Mutational study of a minibinder against a Bacillota ferredoxin family protein

The surface covered by the binder consists mostly of loops, with a few helical residues alongside. It combines a nonpolar patch of valine, proline, isoleucine and leucine with several exposed backbone groups and a scattering of arginine, lysine and glutamate. It belongs to a ferredoxin family protein from a Bacillota bacterium, and the sequence used here may represent one domain of that protein. The binder is a helical miniprotein of 84 residues.

Target sequence: MGEKALKEDQKTFVGFRSEVPRGGSWTIYPGLCKGCGFCIEVCPVKVIDWSDRLGVYGTPSVEVEAEGCILCHQCERICPDAAIGVESRHREVAAKGQQEGAKDTGKNQP

Starting binder sequence: NNLEAFRRLGMSAEDARELGSDVWYAMEDGNGAGAVRLLEREARRNPALARALRSFRREVREDMSAMEFMDLMFRIFRRHAAQQ

Co-folded model of the target and the binder:
Amino acid sequence: MGEKALKEDQKTFVGFRSEVPRGGSWTIYPGLCKGCGFCIEVCPVKVIDWSDRLGVYGTPSVEVEAEGCILCHQCERICPDAAIGVESRHREVAAKGQQEGAKDTGKNQP
Amino acid sequence: NNLEAFRRLGMSAEDARELGSDVWYAMEDGNGAGAVRLLEREARRNPALARALRSFRREVREDMSAMEFMDLMFRIFRRHAAQQ
């Protein structure tokens, strides 16, 4: 996987956003990523892996299999370089999942 | 991809992701009973999942963190998926 680094990707702190099917996003900033791999290890569903994009030291950065991401924020929390951003509406989705069982009425709870 | 254990037991990719997410957040909220109920709901229509769930319930403990719960769950479900 050792393609040479793309200077543009590293210089501008460019984020590469992946849309997650449940209404969220997972973003990697290779210009911040030092390639430690902690995010890969902490992912409870193991959908993060090494990428063709290179990070700060010219080692591989990471990417996500977005279809399997559950928006749990663990990778964002563990990253020592703040190179991963997770935007999630999971609390809203989980609440809807709980009330879907019996009724179709909208719930106007705070 | 740990959700593969669910898919190999017969769940669609979408259902596997939703179940994994809902179980995770139930555990993060301290709702272990809710997490188990979510698994039981899916197991009602999936006998292979039901067999894996029975094994999982024999090992799950109430003091598990969300990460420990997910790790145990996927390990057991993967084992059952391999026996198909």

All structures and changes in binding described here are computed, and none has been measured.

In the starting model, the binder's Asn1, Asn2 and Leu3 lie against target residues Pro44 to Val47, Glu65 and Gly68. Binder helix 2 presents Arg17, Ser21, Asp22, Trp24 and Tyr25, chiefly to the target's Arg22 and the stretch from Glu67 to Gln74. From helix 5, the binder's Met67 and Phe74 rest on target Pro44 and Val45, respectively. In each round, a script mutates the running best, which is initially the starting design.

Round 1 tests D22L, and under this variant interaction with the target is predicted to be strongly disfavored. The binder's Asp22, in helix 2, forms a salt bridge with target Arg22. Leucine is similar in size but cannot pair with a positive charge, and the variant has no dependable docked arrangement. The loss of a charge partner may be responsible, as may the placement of a greasy side chain in polar surroundings.

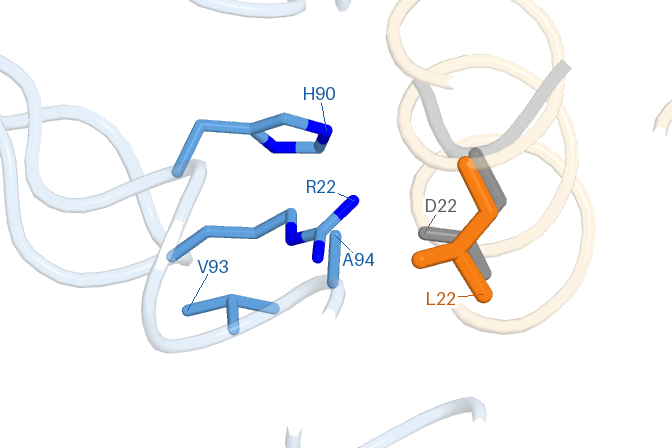
D22L overlaid on the earlier pose near target Arg22, His90, Val93 and Ala94, with the old side chain in gray, the new one in orange and target residues in blue. Only one of the repeated predictions is pictured each time, with dashes for its possible hydrogen bonds; the text goes by what most predictions agree on, which may be fewer bonds.

Round 2 compares D22F with the running best, and the variant is expected to bind far more weakly. An aromatic ring can in principle stack against arginine, but this binder also cannot be placed reliably on the target. Two different hydrophobic replacements now suggest that the position suits a polar residue, and Asp22 stays.

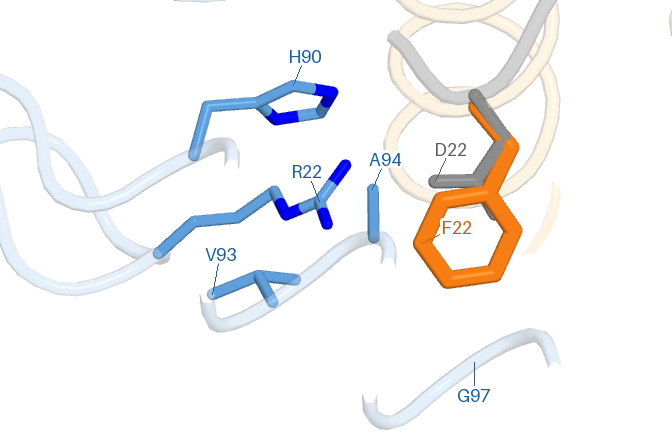
D22F overlaid on the earlier pose, with target Arg22, His90, Val93 and Ala94.

In round 3, S21D/Y25S is predicted to weaken binding severely. The binder's Ser21 hydrogen-bonds to target Arg22 and lies against Ile70, while its Tyr25 covers target Leu71 and His90 and hydrogen-bonds to the Leu71 backbone. The variant yields no trustworthy complex. Aspartate may be costly to bury beside isoleucine, and serine lacks the reach and surface of tyrosine, but the two effects cannot be separated.

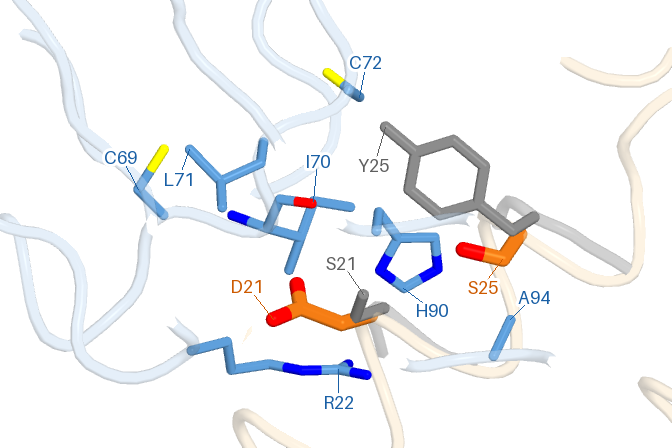
S21D/Y25S overlaid on the earlier pose, with target Arg22, Ile70, Leu71 and His90.

The computed effect of N2G/L3T in round 4 is highly unfavorable. At the start of helix 1, the binder's Asn2 hydrogen-bonds to the backbone of target Pro44 and Val45 and fits against Val45 and Lys46. Glycine keeps only the main-chain bond to Val45, and Thr3 merely grazes the Val45 and Gly68 surface that Leu3 covers. The binder shifts, and although its Glu14 and Glu28 find target Arg22 and Gln74, its Asn1, Asp22 and Tyr25 all give up contacts. The smaller pair probably anchors the N-terminus poorly.

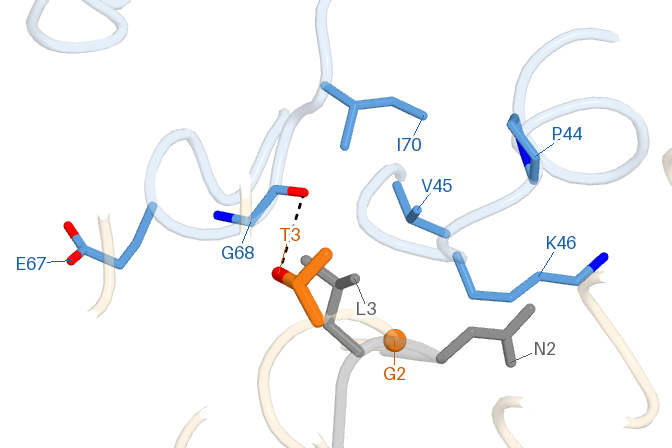
N2G/L3T beside target Pro44, Val45, Lys46 and Gly68.

Adding D71R in round 5 should make binding tighter. The binder's Asp71, in helix 5, has no persistent partner, whereas arginine just reaches target Glu41. Replacing a negative charge with a positive one near a glutamate plausibly helps even with so light a contact. Binder Arg17 also settles against target Cys69. The salt bridge from binder Asp22 to target Arg22 disappears, so that bridge alone is unlikely to explain rounds 1 and 2. D71R enters the running best.

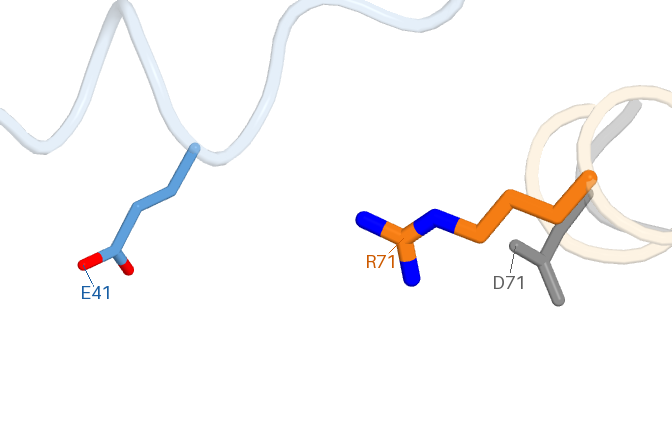
D71R and target Glu41.

With R17D in round 6, the modelled interaction is heavily disfavored. The binder's Arg17 extends from helix 2 across target Pro21, Gly68 and Cys69, and it engages Glu67 through both a salt bridge and a hydrogen bond to the backbone. Aspartate is too short to cover this surface and brings a negative charge toward the glutamate. Either change could explain why no well-defined complex emerges.

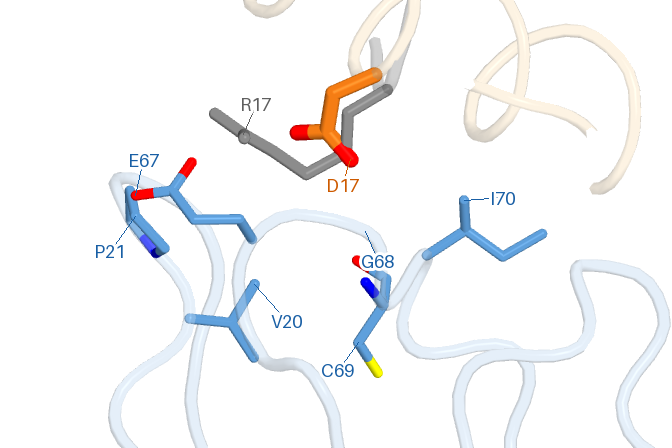
R17D overlaid on the earlier pose, with target Pro21, Glu67, Gly68 and Cys69.

Round 7 sets F74Y against the running best, and the variant is predicted to bind much less tightly. The new tyrosine in binder helix 5 still rests on target Val45, but its neighbors rearrange. Binder Leu3 leaves Val45 for target Glu67, and binder Asn2 comes away from target Lys46. Binder Arg71 gains a hydrogen bond to the target's Glu41 backbone while approaching the like charge of Lys46. The added hydroxyl appears to fit poorly in the nonpolar cluster around Val45.

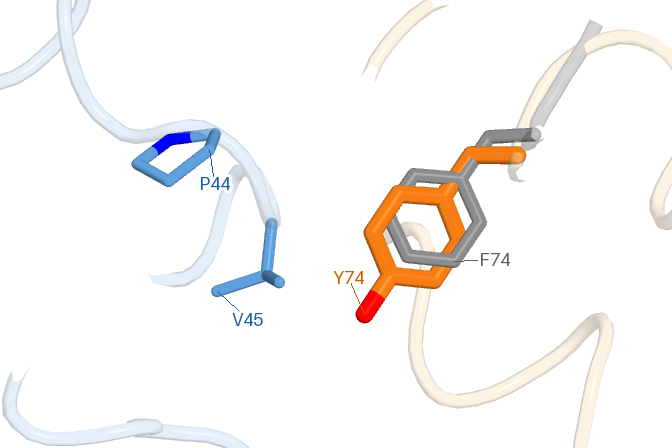
F74Y beside target Pro44 and Val45.

The calculation for round 8 indicates that R17I/Y25R greatly weakens binding. Isoleucine cannot reproduce the polar bonds between binder Arg17 and target Glu67. Arginine at binder position 25 puts a flexible, charged chain where a flat ring meets target Leu71. The complex cannot be modelled with confidence, and either mutation could be the cause.

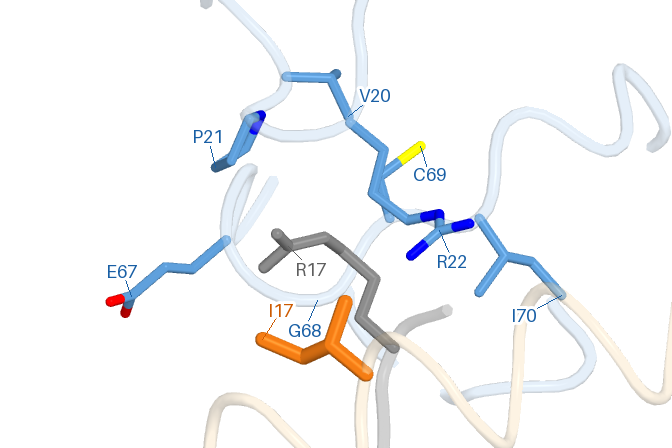
R17I with target Pro21, Arg22, Glu67 and Gly68.

For N1R in round 9, the predicted effect on binding is unfavorable. Arginine at the binder's N-terminus keeps the contact with target Val47 and forms salt bridges with Asp49 and Glu65, where asparagine hydrogen-bonds to Glu65. However, the main-chain bond to target Lys46 is lost, as is a hydrogen bond from binder Ser21 to the target's Ile70 backbone. Salt bridges at a flexible chain end may be worth too little to offset these changes.

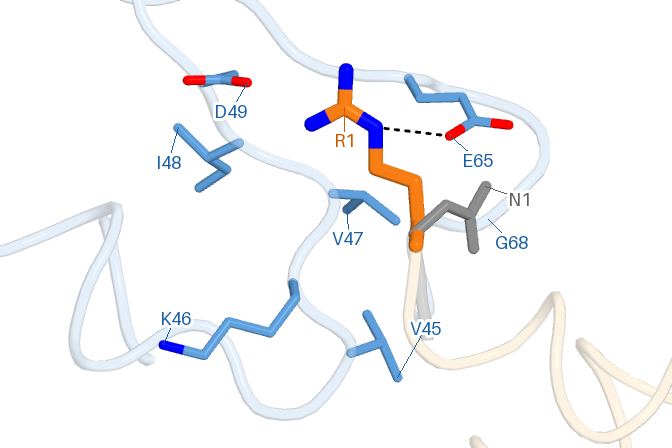
N1R among target Lys46, Val47, Asp49 and Glu65.

Introducing S21A in round 10 should strengthen binding. In the running best, binder Ser21 lies against target Ile70 and hydrogen-bonds to its backbone. Alanine gives up that bond but fits against both Ile70 and Arg22. The pose adjusts so that binder Tyr25 now bonds to the Ile70 backbone and binder Met70 reaches target Pro44, while binder Asn1 and Arg17 release target Val47 and Cys69. A methyl group probably suits this close, largely nonpolar contact, and alanine also favors helices. S21A is carried forward.

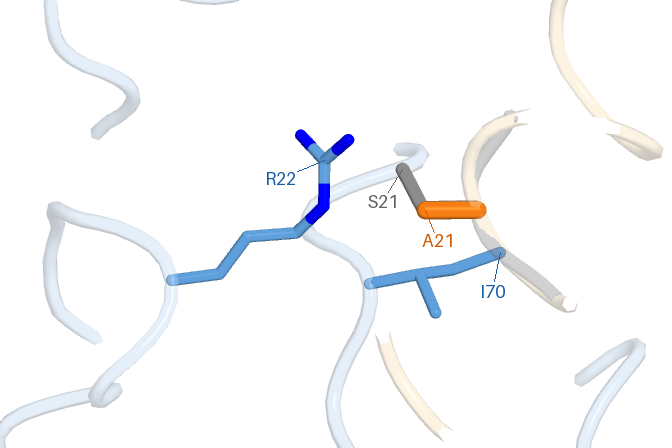
S21A with target Arg22 and Ile70, the old binder overlaid on the new pose.

Under N31K/M70Y in round 11, interaction with the target is expected to be strongly disfavored. Binder position 31 lies in a loop and makes no lasting contact as either asparagine or lysine. In helix 5, Tyr70 retains the methionine's contact with target Pro44 and spreads onto Val45, from which binder Phe74 withdraws. Competition between the rings is a reasonable explanation, though a contribution from N31K cannot be excluded.

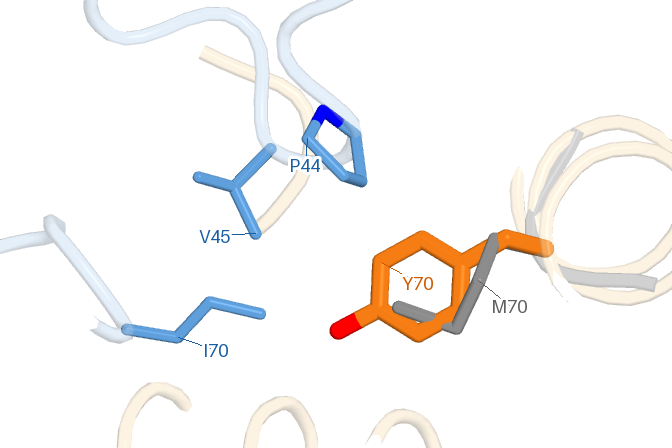
M70Y with target Pro44, Val45 and Ile70, the old binder overlaid on the new pose.

In round 12, G20N is modelled as a far weaker binder than the running best. The binder's Gly20, in helix 2, only brushes target Ile70, whereas asparagine presses onto Val45. Binder Leu3 moves from Val45 toward target Glu67, and binder Asn1 and Asn2 lose contacts with target Lys46. The amide seems too bulky or too polar for this space, and the displacement of Leu3 resembles that seen with F74Y.

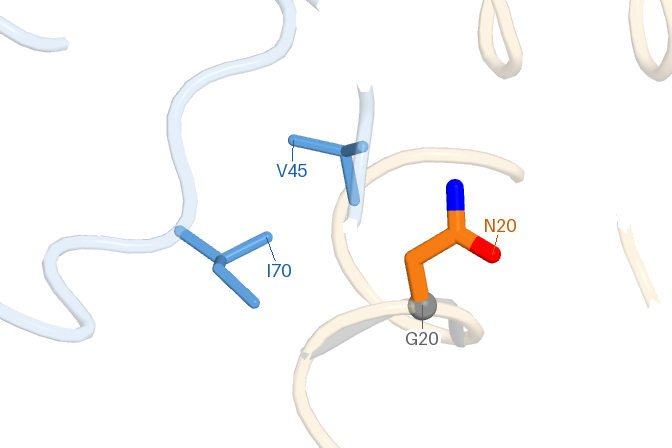
G20N with target Val45 and Ile70.

In round 13, E14T is predicted to leave binding essentially unchanged. Glutamate and threonine at this position in binder helix 2 both make only marginal contact with target Glu67. Removing a negative charge might be expected to help, but the residue is probably too peripheral to matter. The running best keeps Glu14.

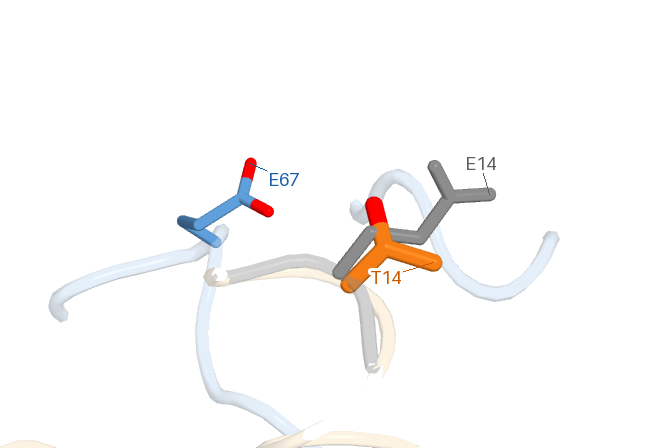
E14T and target Glu67.

The modelled effect of F74T in round 14 is sharply unfavorable. Threonine cannot span the distance from binder helix 5 to target Val45 and only skims Pro44. Binder Leu3 also loses Val45, and binder Asn1 loses its main-chain bond to target Lys46. Together with F74Y, this suggests that the position needs a side chain that is both large and fully nonpolar.

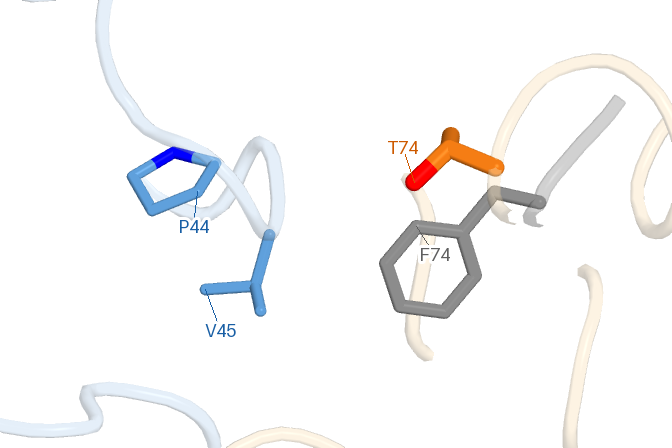
F74T beside target Pro44 and Val45.

Adding D29I in round 15 should make binding much weaker. The binder's Asp29, at the end of helix 2, has no regular partner on the target, yet the variant has no reliably placed complex. The contacts do not explain this result.

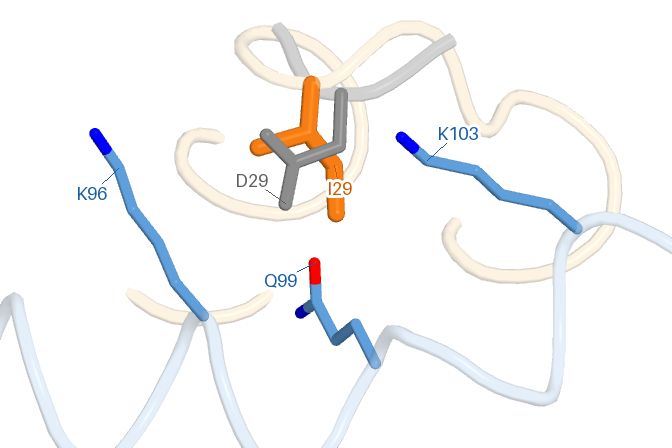
D29I overlaid on the earlier pose, with target Lys96, Gln99 and Lys103.

With R17L/A21G in round 16, the predicted interaction is disfavored. Binder Leu17 touches target Arg22 and Gly68 but cannot make the arginine's bonds to Glu67, and Gly21 largely vacates the space that alanine fills against target Arg22 and Ile70. As the pose shifts, binder Glu18 trades its salt bridge with Arg22 for a hydrogen bond involving the backbone, and binder Tyr25 meets target Ala94. Both mutations remove plausible sources of affinity, so neither can be singled out.

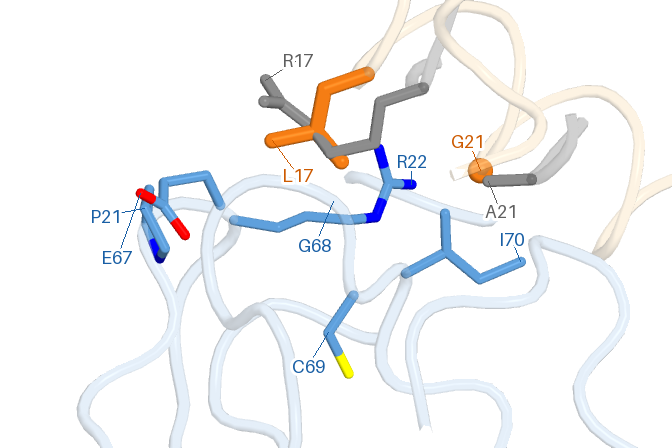
R17L/A21G with target Arg22, Glu67, Gly68 and Ile70.

Compared with the running best, R17E/E18Y in round 17 is expected to bind far more weakly. Binder Glu17 lies against the like-charged target Glu67, and binder Tyr18 keeps contact with target Arg22 but cannot form a salt bridge. The binder moves, bringing its Asn1 against target Val47 and Glu65. The likely cost is that helix 2 no longer complements either target charge.

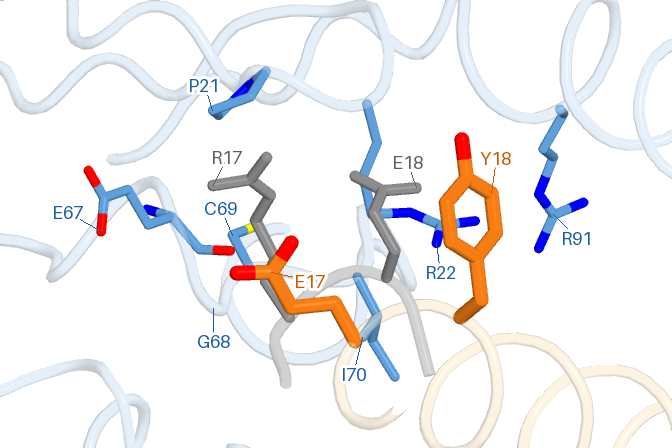
R17E/E18Y with target Arg22, Glu67 and Gly68.

In round 18, G20A/L38H is predicted to strengthen binding. Binder Ala20 lightly touches target Val45 as well as Ile70, without displacing Leu3 as asparagine does. Position 38, in binder helix 3, has no sustained target contact before or after. Binder Arg17 moves near the like charge of target Arg22, and binder Asn1 loses its main-chain bond to target Lys46, so the contacts offer little explanation. Alanine may steady the helix and fill a small gap, but its effect is not isolated from L38H. Both mutations are kept.

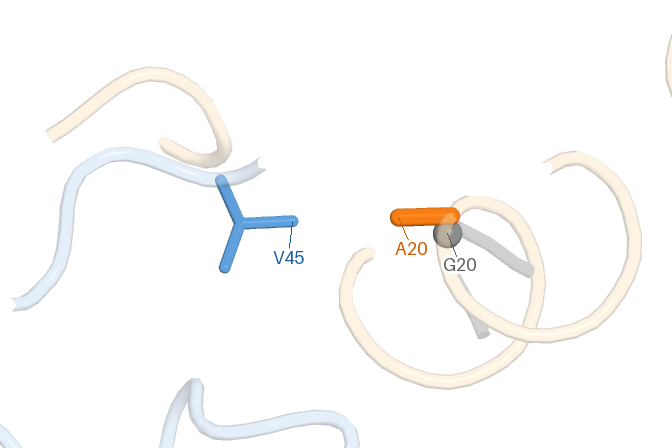
G20A and target Val45.

The best design overall carries G20A/S21A/L38H/D71R. Its interface is modelled with confidence, and it is predicted to bind far better than the starting design.

Final binder sequence: NNLEAFRRLGMSAEDARELAADVWYAMEDGNGAGAVRHLEREARRNPALARALRSFRREVREDMSAMEFMRLMFRIFRRHAAQQ

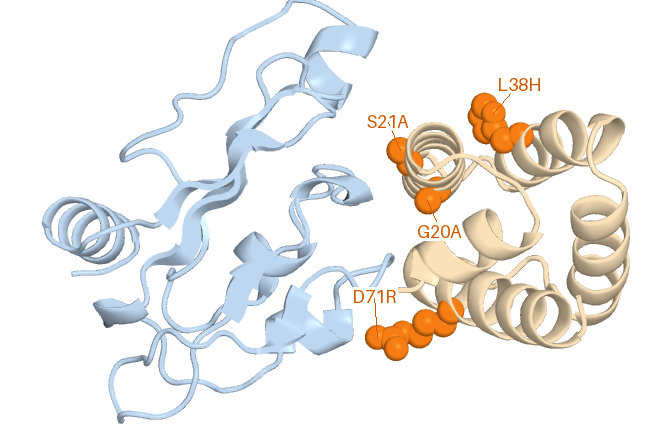
The final complex, with the target in pale blue, the binder in pale orange and the side chains that differ from the start as orange spheres.

The predictions favor a binder that covers target Pro44 and Val45 with closely fitted nonpolar side chains. Leu3 and Phe74 meet Val45, Met67 and Met70 meet Pro44, and Asn2 secures the adjoining target backbone. Every variant that loosens Leu3 or Phe74 from Val45 fares much worse. Along binder helix 2, the models prefer small residues, with alanine at position 21 and, less certainly, at 20. Next to these, Tyr25 bonds to the backbone of target Ile70 and Leu71, and Trp24, which is never varied, spans target Pro44, Ile70, Cys72 and Gln74.

Around this core, the predictions favor complementary charges: binder Arg17 for target Glu67, binder Glu18 for target Arg22, and binder Arg71 near target Glu41, where it ends up hydrogen-bonded to the backbone. They argue against acidic residues at binder position 17, hydrophobic replacements for Asp22 or Asp29, arginine at position 1, and added bulk or polar groups crowding target Val45.